How can an antibody grip a surface crowded with charges of both signs? This site on a bacterial 4a-hydroxytetrahydrobiopterin dehydratase sets glutamate-rich helices beside lysine-bearing strands, and a binder must compensate for the water it strips from those groups. Every structure and outcome here comes from computation, not measurement.

Target: MDKLTEEQINESMSSLPGWKHESGSIKKVFKTSSYPASMGFVTAIGGYCQKRNHHPDYILMKFKEVEVSFSTHSAGGITENDIEIARDLEKIPI

Starting antibody Fv: VH: QVQLVQSGAEVKKPGASVKVSCKGSGYSFRYATIHWVRQAPGQRLEWIGEIYNKDGDTKYNQKFKGRVTLTVDISASTAYMELSSLRSEDTAVYYCARFRSHNDYFVFDIWGQGTLVTVSS VL: DVVMTQSPLSLPVTPGEPASISCRSSQSLLDSYDENYLNWYLQKPGQSPQLLIYGASNRFSGVPDRFSGSGSGTDFTLKISRVEAEDVGVYYCMQVSQRPITFGQGTKVEIK

Backbone model:
Amino acid sequence: MDKLTEEQINESMSSLPGWKHESGSIKKVFKTSSYPASMGFVTAIGGYCQKRNHHPDYILMKFKEVEVSFSTHSAGGITENDIEIARDLEKIPI
Amino acid sequence: QVQLVQSGAEVKKPGASVKVSCKGSGYSFRYATIHWVRQAPGQRLEWIGEIYNKDGDTKYNQKFKGRVTLTVDISASTAYMELSSLRSEDTAVYYCARFRSHNDYFVFDIWGQGTLVTVSS
Amino acid sequence: DVVMTQSPLSLPVTPGEPASISCRSSQSLLDSYDENYLNWYLQKPGQSPQLLIYGASNRFSGVPDRFSGSGSGTDFTLKISRVEAEDVGVYYCMQVSQRPITFGQGTKVEIK
């Protein structure tokens, strides 16, 4: 799995509204309507990540916010896998 | 060095279709998102839609849904916009543009030169 | 759709004088990180649009520092501290907060 260049990251992130690239990871804070909605969203994230066998650096659930962070440790940066899982998460209704 | 080059001007009759090409060079086309924007004479810029080149995923301005089809040929580094059932009000310059993240903001940083489509009877 | 409203629509200026263009959106353009999804473009006569300002206030590469952007949420301003002959053209604000992407009417800046 090949590490993306900065240019490739910037191009591919054009399809990821609200995602930030910092410190070798891509991250987003998702706003939710309630605590149960946050819990449901975390569960959906877990399902997508398990299906792809690609897991986040972390998932941080707050009362009405969920932050996720992705990188590929074995590549030392961001790969196509990180971009594609982020695109999957954008399809989850909240 | 990075550029988008569009196909030439077209003259069409009402009811016809037009297909405008947009060839990219000097950058990785696979991960790009290409947008299409038009400008009728004396009018503001109007967004038509976008395509994510890797998987062909599209979003369209509802105003054009049903008449516009965006496609991409990765091997040719070329995006296409096809607009059908043309009307005189479709007369405009059509632009393709690369949409990208720049310091975590989204911008159109590279635009094609524009393609004039004239619809007249 | 998010409606973008510019004023003035026509702005004749004397070279060396300042210019100011207002842009108002019908909805807030802030994201969850309090960043504004508002860009400014210049379309010079006979040319494609070119990026000037992104994120309401950040100058794009190669844009002279006489251009500055300000504002947040729904009200934004582009300023040119000293207009030069090459600054003539139509200026557009553009929101990228949601689809469809929408533009203001444009402000035609010209030398009087």
């Amino acid at each position: 799995m090949d590490k993306l260049t900065e240019e490739q990251i910037n191009e591919s992130m054009s399809s990821l509204p609200g995602w930030k690239h910092e410190s070798g990871s891509i991250k987003k804070v998702f706003k939710t309507s309630s605590y149960p909605a946050s819990m449901g969203f975390v569960t959906a994230i877990g399902g997508y990540c398990q299906k792809r066998n690609h897991h986040p650096d972390y998932i941080l659930m707050k009362f009405k916010e969920v932050e996720v962070s992705f990188s590929t440790h074995s590549a030392g940066g961001i790969t196509e896998n990180d971009i594609e899982i982020a695109r999957d998460l954008e399809k989850i209704p909240i | 060095q990075v550029q988008l080059v569009q196909s030439g001007a077209e003259v069409k009759k009402p009811g016809a279709s037009v297909k405008v090409s947009c060839k990219g060079s000097g950058y990785s086309f696979r991960y790009a998102t290409i947008h299409w924007v038009r400008q009728a004479p004396g009018q503001r810029l109007e967004w038509i839609g976008e395509i994510y080149n890797k998987d062909g995923d599209t979003k369209y301005n509802q105003k054009f849904k049903g008449r516009v089809t965006l496609t991409v040929d990765i091997s040719a580094s070329t995006a296409y916009m096809e607009l059908s059932s043309l009307r005189s009000e479709d007369t405009a310059v059509y632009y393709c543009a690369r949409f990208r993240s720049h310091n975590d903001y989204f911008v159109f940083d590279i635009w094609g030169q524009g393609t004039l489509v004239t619809v007249s009877s | 759709d998010v409606v973008m409203t510019q004023s003035p629509l026509s702005l004749p200026v004397t070279p060396g004088e300042p210019a100011s263009i207002s842009c108002r959106s019908s909805q807030s353009l802030l994201d969850s990180y309090d960043e504004n999804y508002l860009n400014w473009y210049l379309q010079k006569p006979g040319q494609s649009p070119q990026l000037l300002i992104y994120g309401a206030s950040n100058r794009f590469s190669g844009v002279p520092d006489r251009f500055s952007g300000s504002g947040s949420g729904t009200d934004f301003t582009l300023k040119i501290s000293r207009v030069e002959a090459e600054d003539v053209g139509v200026y557009y604000c553009m929101q990228v907060s949601q689809r469809p992407i929408t533009f203001g009417q444009g402000t035609k800046v010209e030398i009087k």

H: and L: mark the binder's heavy and light chains, and residues without a prefix belong to the target. Numbering runs sequentially along each chain. Every round modifies the running best, initially the starting design, and is compared with it.

What happens when H:R98Y is combined with H:D104G?

Prediction: Predicted binding is about unchanged. H:Arg98 gives up salt bridges to Glu7 and Glu11, while H:Gly104 hydrogen bonds to Lys20 through its backbone, replacing the aspartate's contacts with Lys20 and His21. H:Arg100 switches from Glu7 to Glu11, which may offset the loss. Neither mutation is kept.

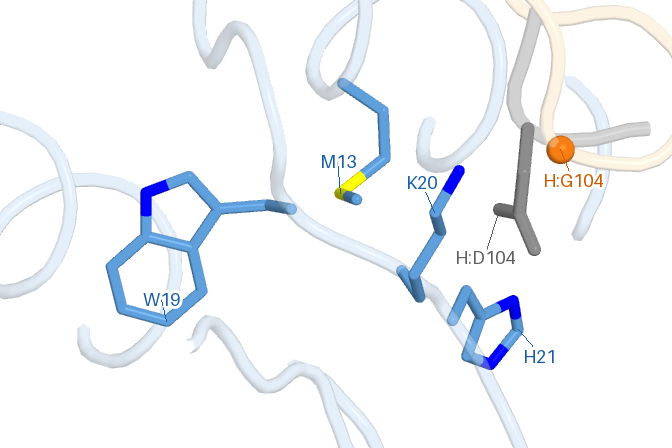
H:D104G, with the old side chain gray, the new residue orange, and target residues including Lys20 and His21 blue. In every panel, a dashed line is a polar contact in that particular model; the discussion ignores those that don't recur across predictions.

How does H:R100K fare?

Prediction: The predicted effect is neutral. Lysine makes the same salt bridge to Glu7, suggesting that either positive side chain can serve. The arginine stays.

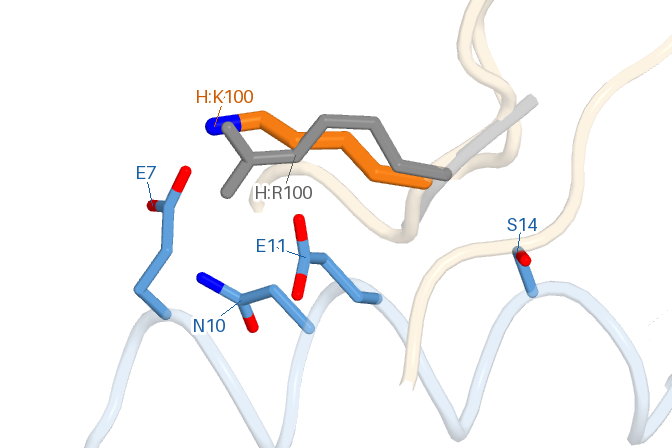
H:R100K beside Glu7, Asn10, Glu11 and Ser14.

What follows from H:T33Y with L:Y37D?

Prediction: Predicted binding is greatly reduced, and the pair is dropped. Beforehand, H:Thr33 hydrogen bonds to Ser14 and L:Tyr37 grazes Gly18 and Lys20. The variant cannot be placed reliably, so its contacts are unknown. A bulky ring may crowd the helix at Ser14, but neither mutation is tested alone.

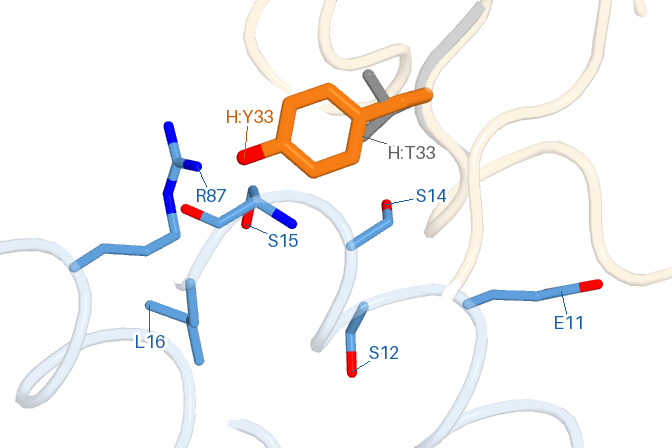
H:T33Y laid onto the earlier design's pose, near Ser14, Ser15 and Arg87.

And if H:R100K accompanies L:Y37N?

Prediction: By the model, this variant is about as likely to bind, and it is not adopted. H:Lys100 now only brushes Asn10 and Ser14, without the Glu7 salt bridge, and L:Asn37 has no lasting contact. That bridge and the tyrosine's light touch both appear dispensable here.

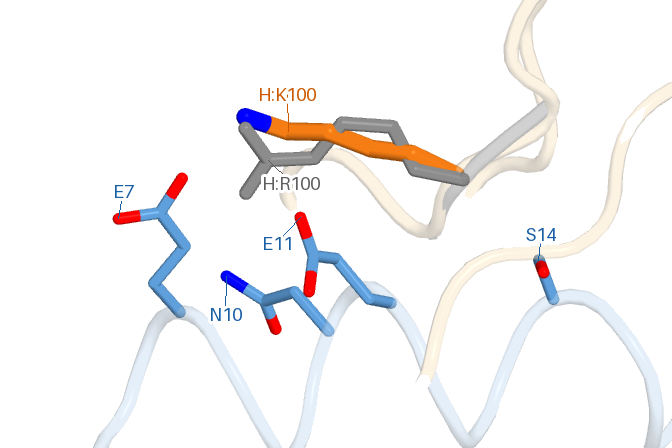
H:R100K among Glu7, Asn10, Glu11 and Ser14.

What does H:S101D do in CDR-H3?

Prediction: The predicted effect is negative, so serine remains. H:Ser101 rests against Asn10, and their backbones share a hydrogen bond. A negative charge may be unwelcome beside this acidic helix, though the variant has no dependable pose to confirm it.

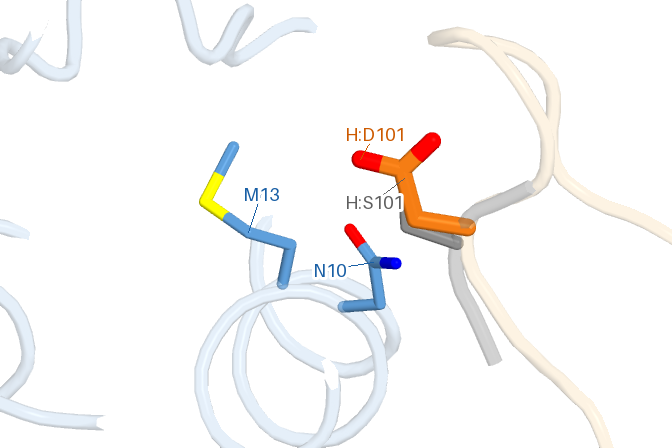
H:S101D with Asn10 and Met13.

How do H:D55S and H:D104P perform together?

Prediction: Predicted binding is reduced, and both are discarded. They remove the side chains that form a salt bridge with Arg87 and a hydrogen bond to the His21 backbone, respectively. Proline may also constrain the loop, but the new arrangement is uncertain and the blame cannot be divided.

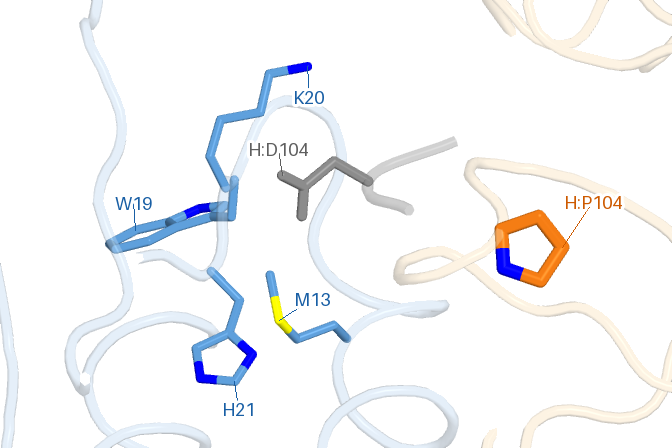
H:D104P overlaid on the earlier design's pose, by Trp19, Lys20 and His21.

What is the effect of L:Y33L in CDR-L1?

Prediction: This round leaves predicted binding roughly unchanged, and tyrosine is retained. Its ring lies against Lys20 and Val29, whereas leucine scarcely reaches Lys20. Other contacts vanish, including the salt bridge from L:Asp31 to Lys20, while H:Tyr27 gains packing on Glu11. The contacts do not readily explain this tolerance.

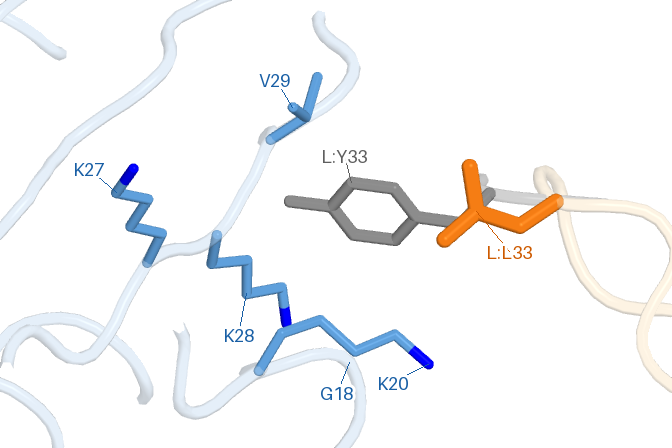
L:Y33L facing Lys20, Lys27 and Val29.

What comes of L:E35D?

Prediction: Predicted binding is greatly improved, making this the running best. L:Glu35 hardly meets Lys20, but aspartate, one methylene shorter, forms a salt bridge with it. L:Tyr33 also gains contact with Lys27. Since the charge is the same, better placement of the carboxylate is the likely reason.

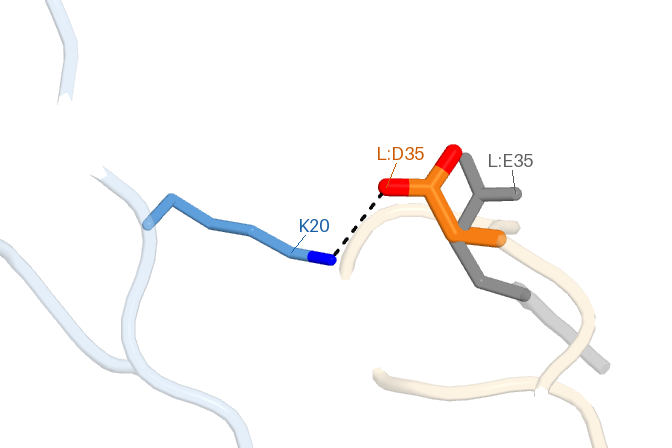
L:E35D next to Lys20.

How does the same loop respond to L:S32I?

Prediction: The variant is less likely to bind, by the model, and is set aside. Isoleucine keeps serine's contact with Val29 and adds Lys31. However, neighbouring L:Tyr33 loses its packing against Lys27 and Lys28 and its hydrogen bond to Glu67, so the branched side chain may displace it.

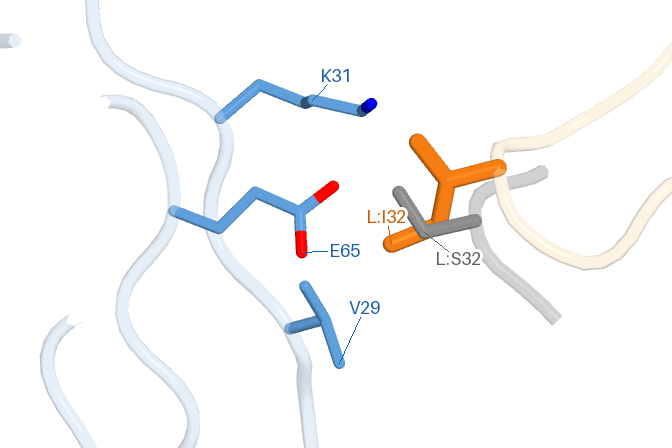
L:S32I near Val29, Lys31 and Glu65.

What about H:F106M?

Prediction: Modelled binding is essentially unchanged, so phenylalanine stays. The ring covers Ser14 and Pro17, while methionine holds only Ser14, and L:Tyr37 loses contact with Gly18. A flexible nonpolar side chain seems an adequate substitute.

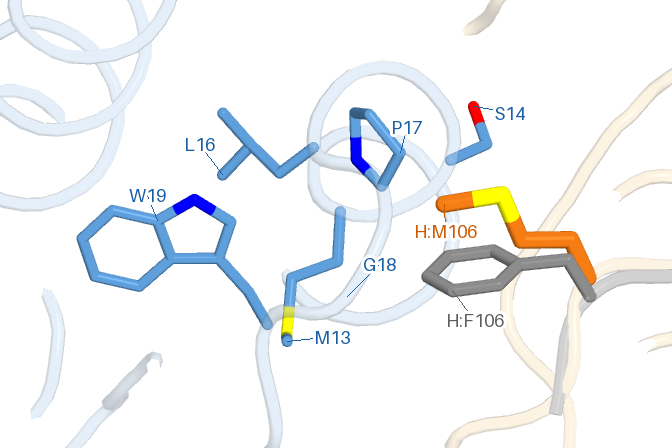
H:F106M alongside Ser14, Leu16 and Pro17.

Where does H:D104N lead?

Prediction: The predicted effect is positive, and the mutation joins the running best. Like aspartate, asparagine leans on Lys20 and hydrogen bonds to the His21 backbone, so the contacts do not explain the gain. A neutral amide may cost less to withdraw from water.

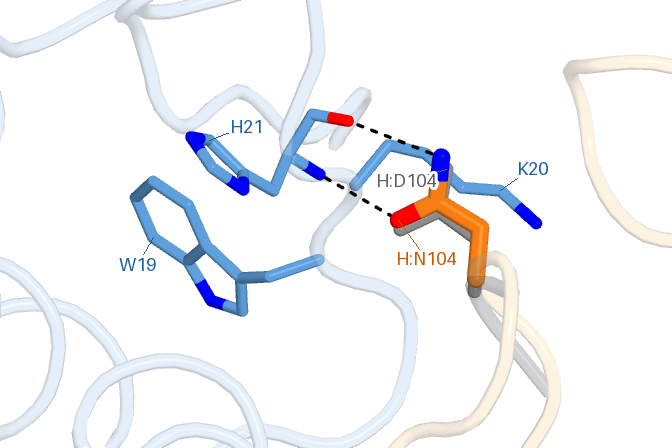
H:D104N with Trp19, Lys20 and His21.

How does L:Y37M compare?

Prediction: Predicted binding holds about level, and the mutation is not kept. The tyrosine's hydrogen bond to Lys20 gives way to a faint methionine contact. The backbone of H:Asn104 picks up a hydrogen bond to that lysine, perhaps compensating.

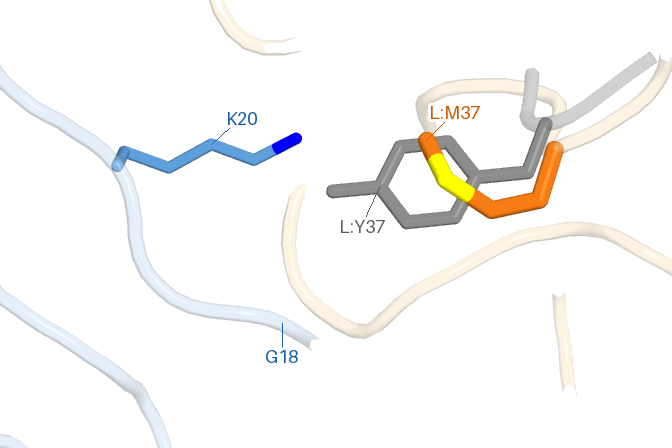
L:Y37M beside Gly18 and Lys20.

What happens with L:Y33N?

Prediction: The predicted effect is strongly negative, so tyrosine remains. In the running best it spans Lys20, Lys27, Lys28 and Val29 and hydrogen bonds to Glu67, whereas asparagine merely skims Lys20. Leucine is tolerated in an earlier round despite similarly sparse contact, so nonpolar bulk may matter, or the tyrosine may count for more now that it reaches further across the strands.

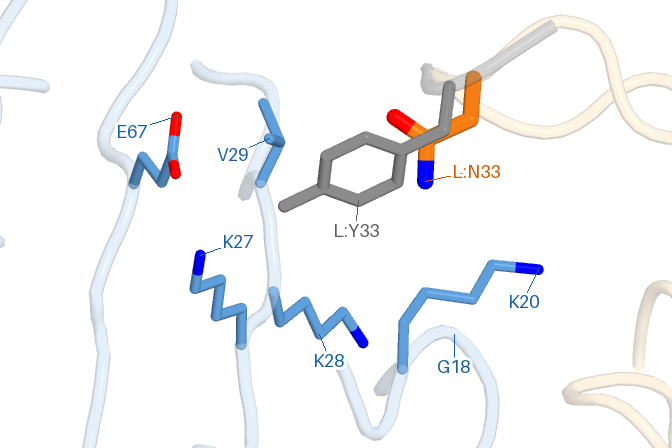
L:Y33N amid Lys20, Lys27, Lys28, Val29 and Glu67.

What do H:Y31L and H:A32G bring to CDR-H1?

Prediction: This variant is more likely to bind, by the model, and becomes the running best. Leucine retains packing against Gln8 and Glu80, trades Ser12 for Glu11, and forfeits a hydrogen bond to Glu80. Glycine, like alanine, makes only glancing contact. Nearby, H:Tyr27 meets Glu11, H:Thr33 meets Ser15, and H:Tyr52 hydrogen bonds to Glu84. The smaller residues may let the loop settle better, but neither earns separate credit.

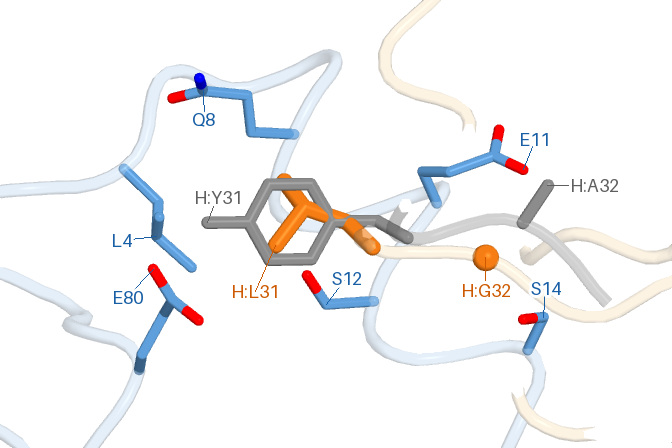
H:Y31L and H:A32G near Gln8, Glu11, Ser14 and Glu80.

How does H:Y52R play out in CDR-H2?

Prediction: Expected binding is little changed, and the running best stands. Arginine preserves packing with Ser15 and Arg87, hydrogen bonds to Ser15, and turns the Glu84 hydrogen bond into a salt bridge. Repulsion from Arg87 may cancel those gains.

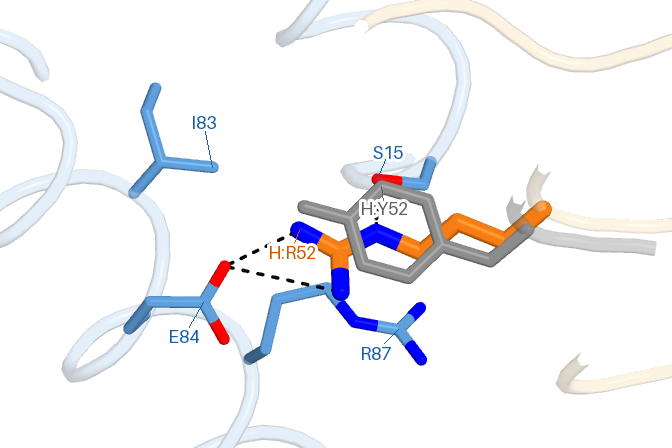
H:Y52R with Ser15, Glu84 and Arg87.

What if H:L31Y is paired with H:N104D?

Prediction: Predicted binding is reduced, and neither reversal is kept. Tyrosine regains the Glu80 hydrogen bond and contacts Leu4 and the Ser12 backbone, but the packing on Glu11 goes. Aspartate matches asparagine's contacts. The earlier preference for H:Asn104 could account for the decline, so tyrosine's share is unclear.

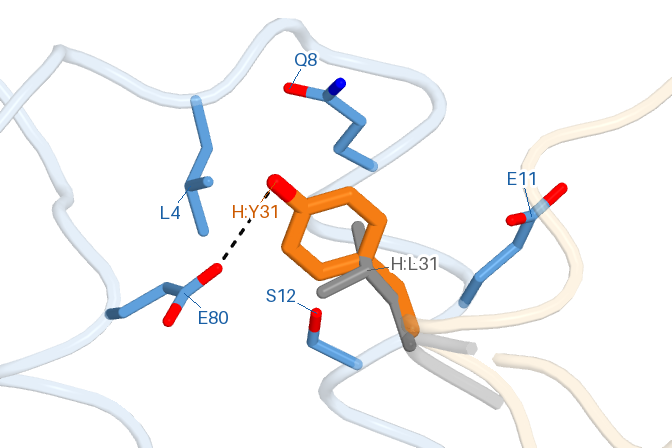
H:L31Y among Leu4, Gln8, Glu11, Ser12 and Glu80.

What results from H:F106Y?

Prediction: The predicted effect is about neutral, leaving phenylalanine in place. Tyrosine keeps Leu16, exchanges Pro17 for Met13 and Ser14, and hydrogen bonds to the backbones of Leu16 and Trp19. Those bonds may only repay the cost of taking its hydroxyl out of water.

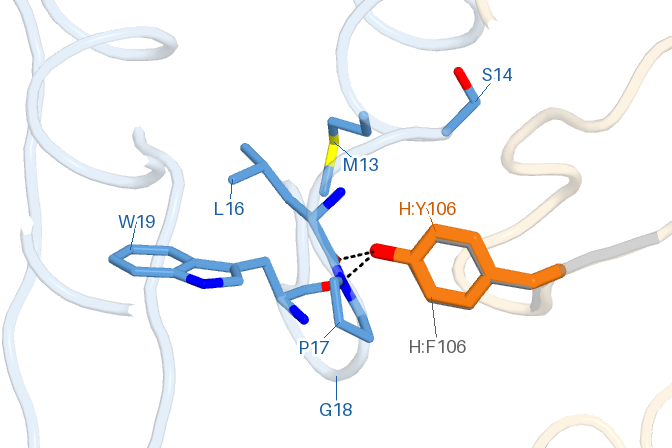
H:F106Y beside Met13, Ser14, Leu16, Pro17 and Trp19.

The best design overall carries L:E35D, H:D104N, H:Y31L and H:A32G. Its predicted binding is greatly improved over the start, and its interface is modelled with confidence.

Final sequence: VH: QVQLVQSGAEVKKPGASVKVSCKGSGYSFRLGTIHWVRQAPGQRLEWIGEIYNKDGDTKYNQKFKGRVTLTVDISASTAYMELSSLRSEDTAVYYCARFRSHNNYFVFDIWGQGTLVTVSS VL: DVVMTQSPLSLPVTPGEPASISCRSSQSLLDSYDDNYLNWYLQKPGQSPQLLIYGASNRFSGVPDRFSGSGSGTDFTLKISRVEAEDVGVYYCMQVSQRPITFGQGTKVEIK

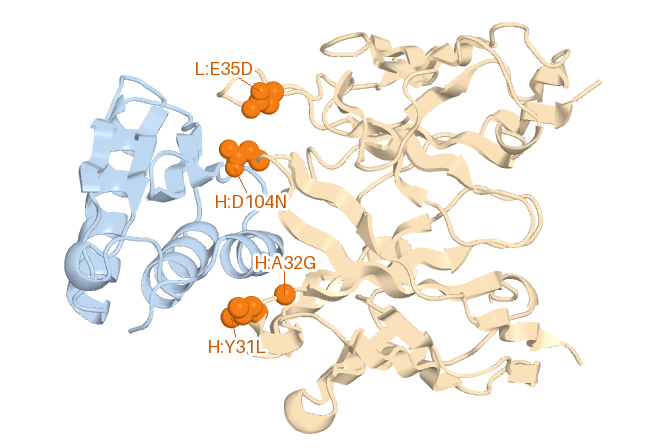
The final complex, with the target pale blue, the binder pale orange, and side chains that differ from the start as orange spheres.

What, then, does this target want from a binder?

Along the strands, the predictions favor short acidic side chains, L:Asp31 and especially L:Asp35, paired with Lys20, and neutral H:Asn104 alongside. They also favor the broad ring of L:Tyr33 next to a small L:Ser32.

Along the helices, the preferred design combines compact H:Leu31 and H:Gly32 with small polar residues, H:Thr33 at Ser14 and H:Ser101 at Asn10. H:Arg30 and H:Lys54 meet the acidic patch of Glu80 and Glu84, while H:Asp55 and H:Asp57 meet Arg87, though none of these charge pairs is tested alone. H:Tyr52, H:Arg100, H:Phe106 and L:Tyr37 each tolerate some substitution.

The predictions disfavor asparagine in place of L:Tyr33, isoleucine in place of L:Ser32, and aspartate in place of H:Ser101. Bulk at H:Thr33 and proline at H:Asn104 are suspect, on the evidence of paired mutations only. Extra contacts do not by themselves improve predicted binding, particularly when they disturb a neighbour or bring like charges together.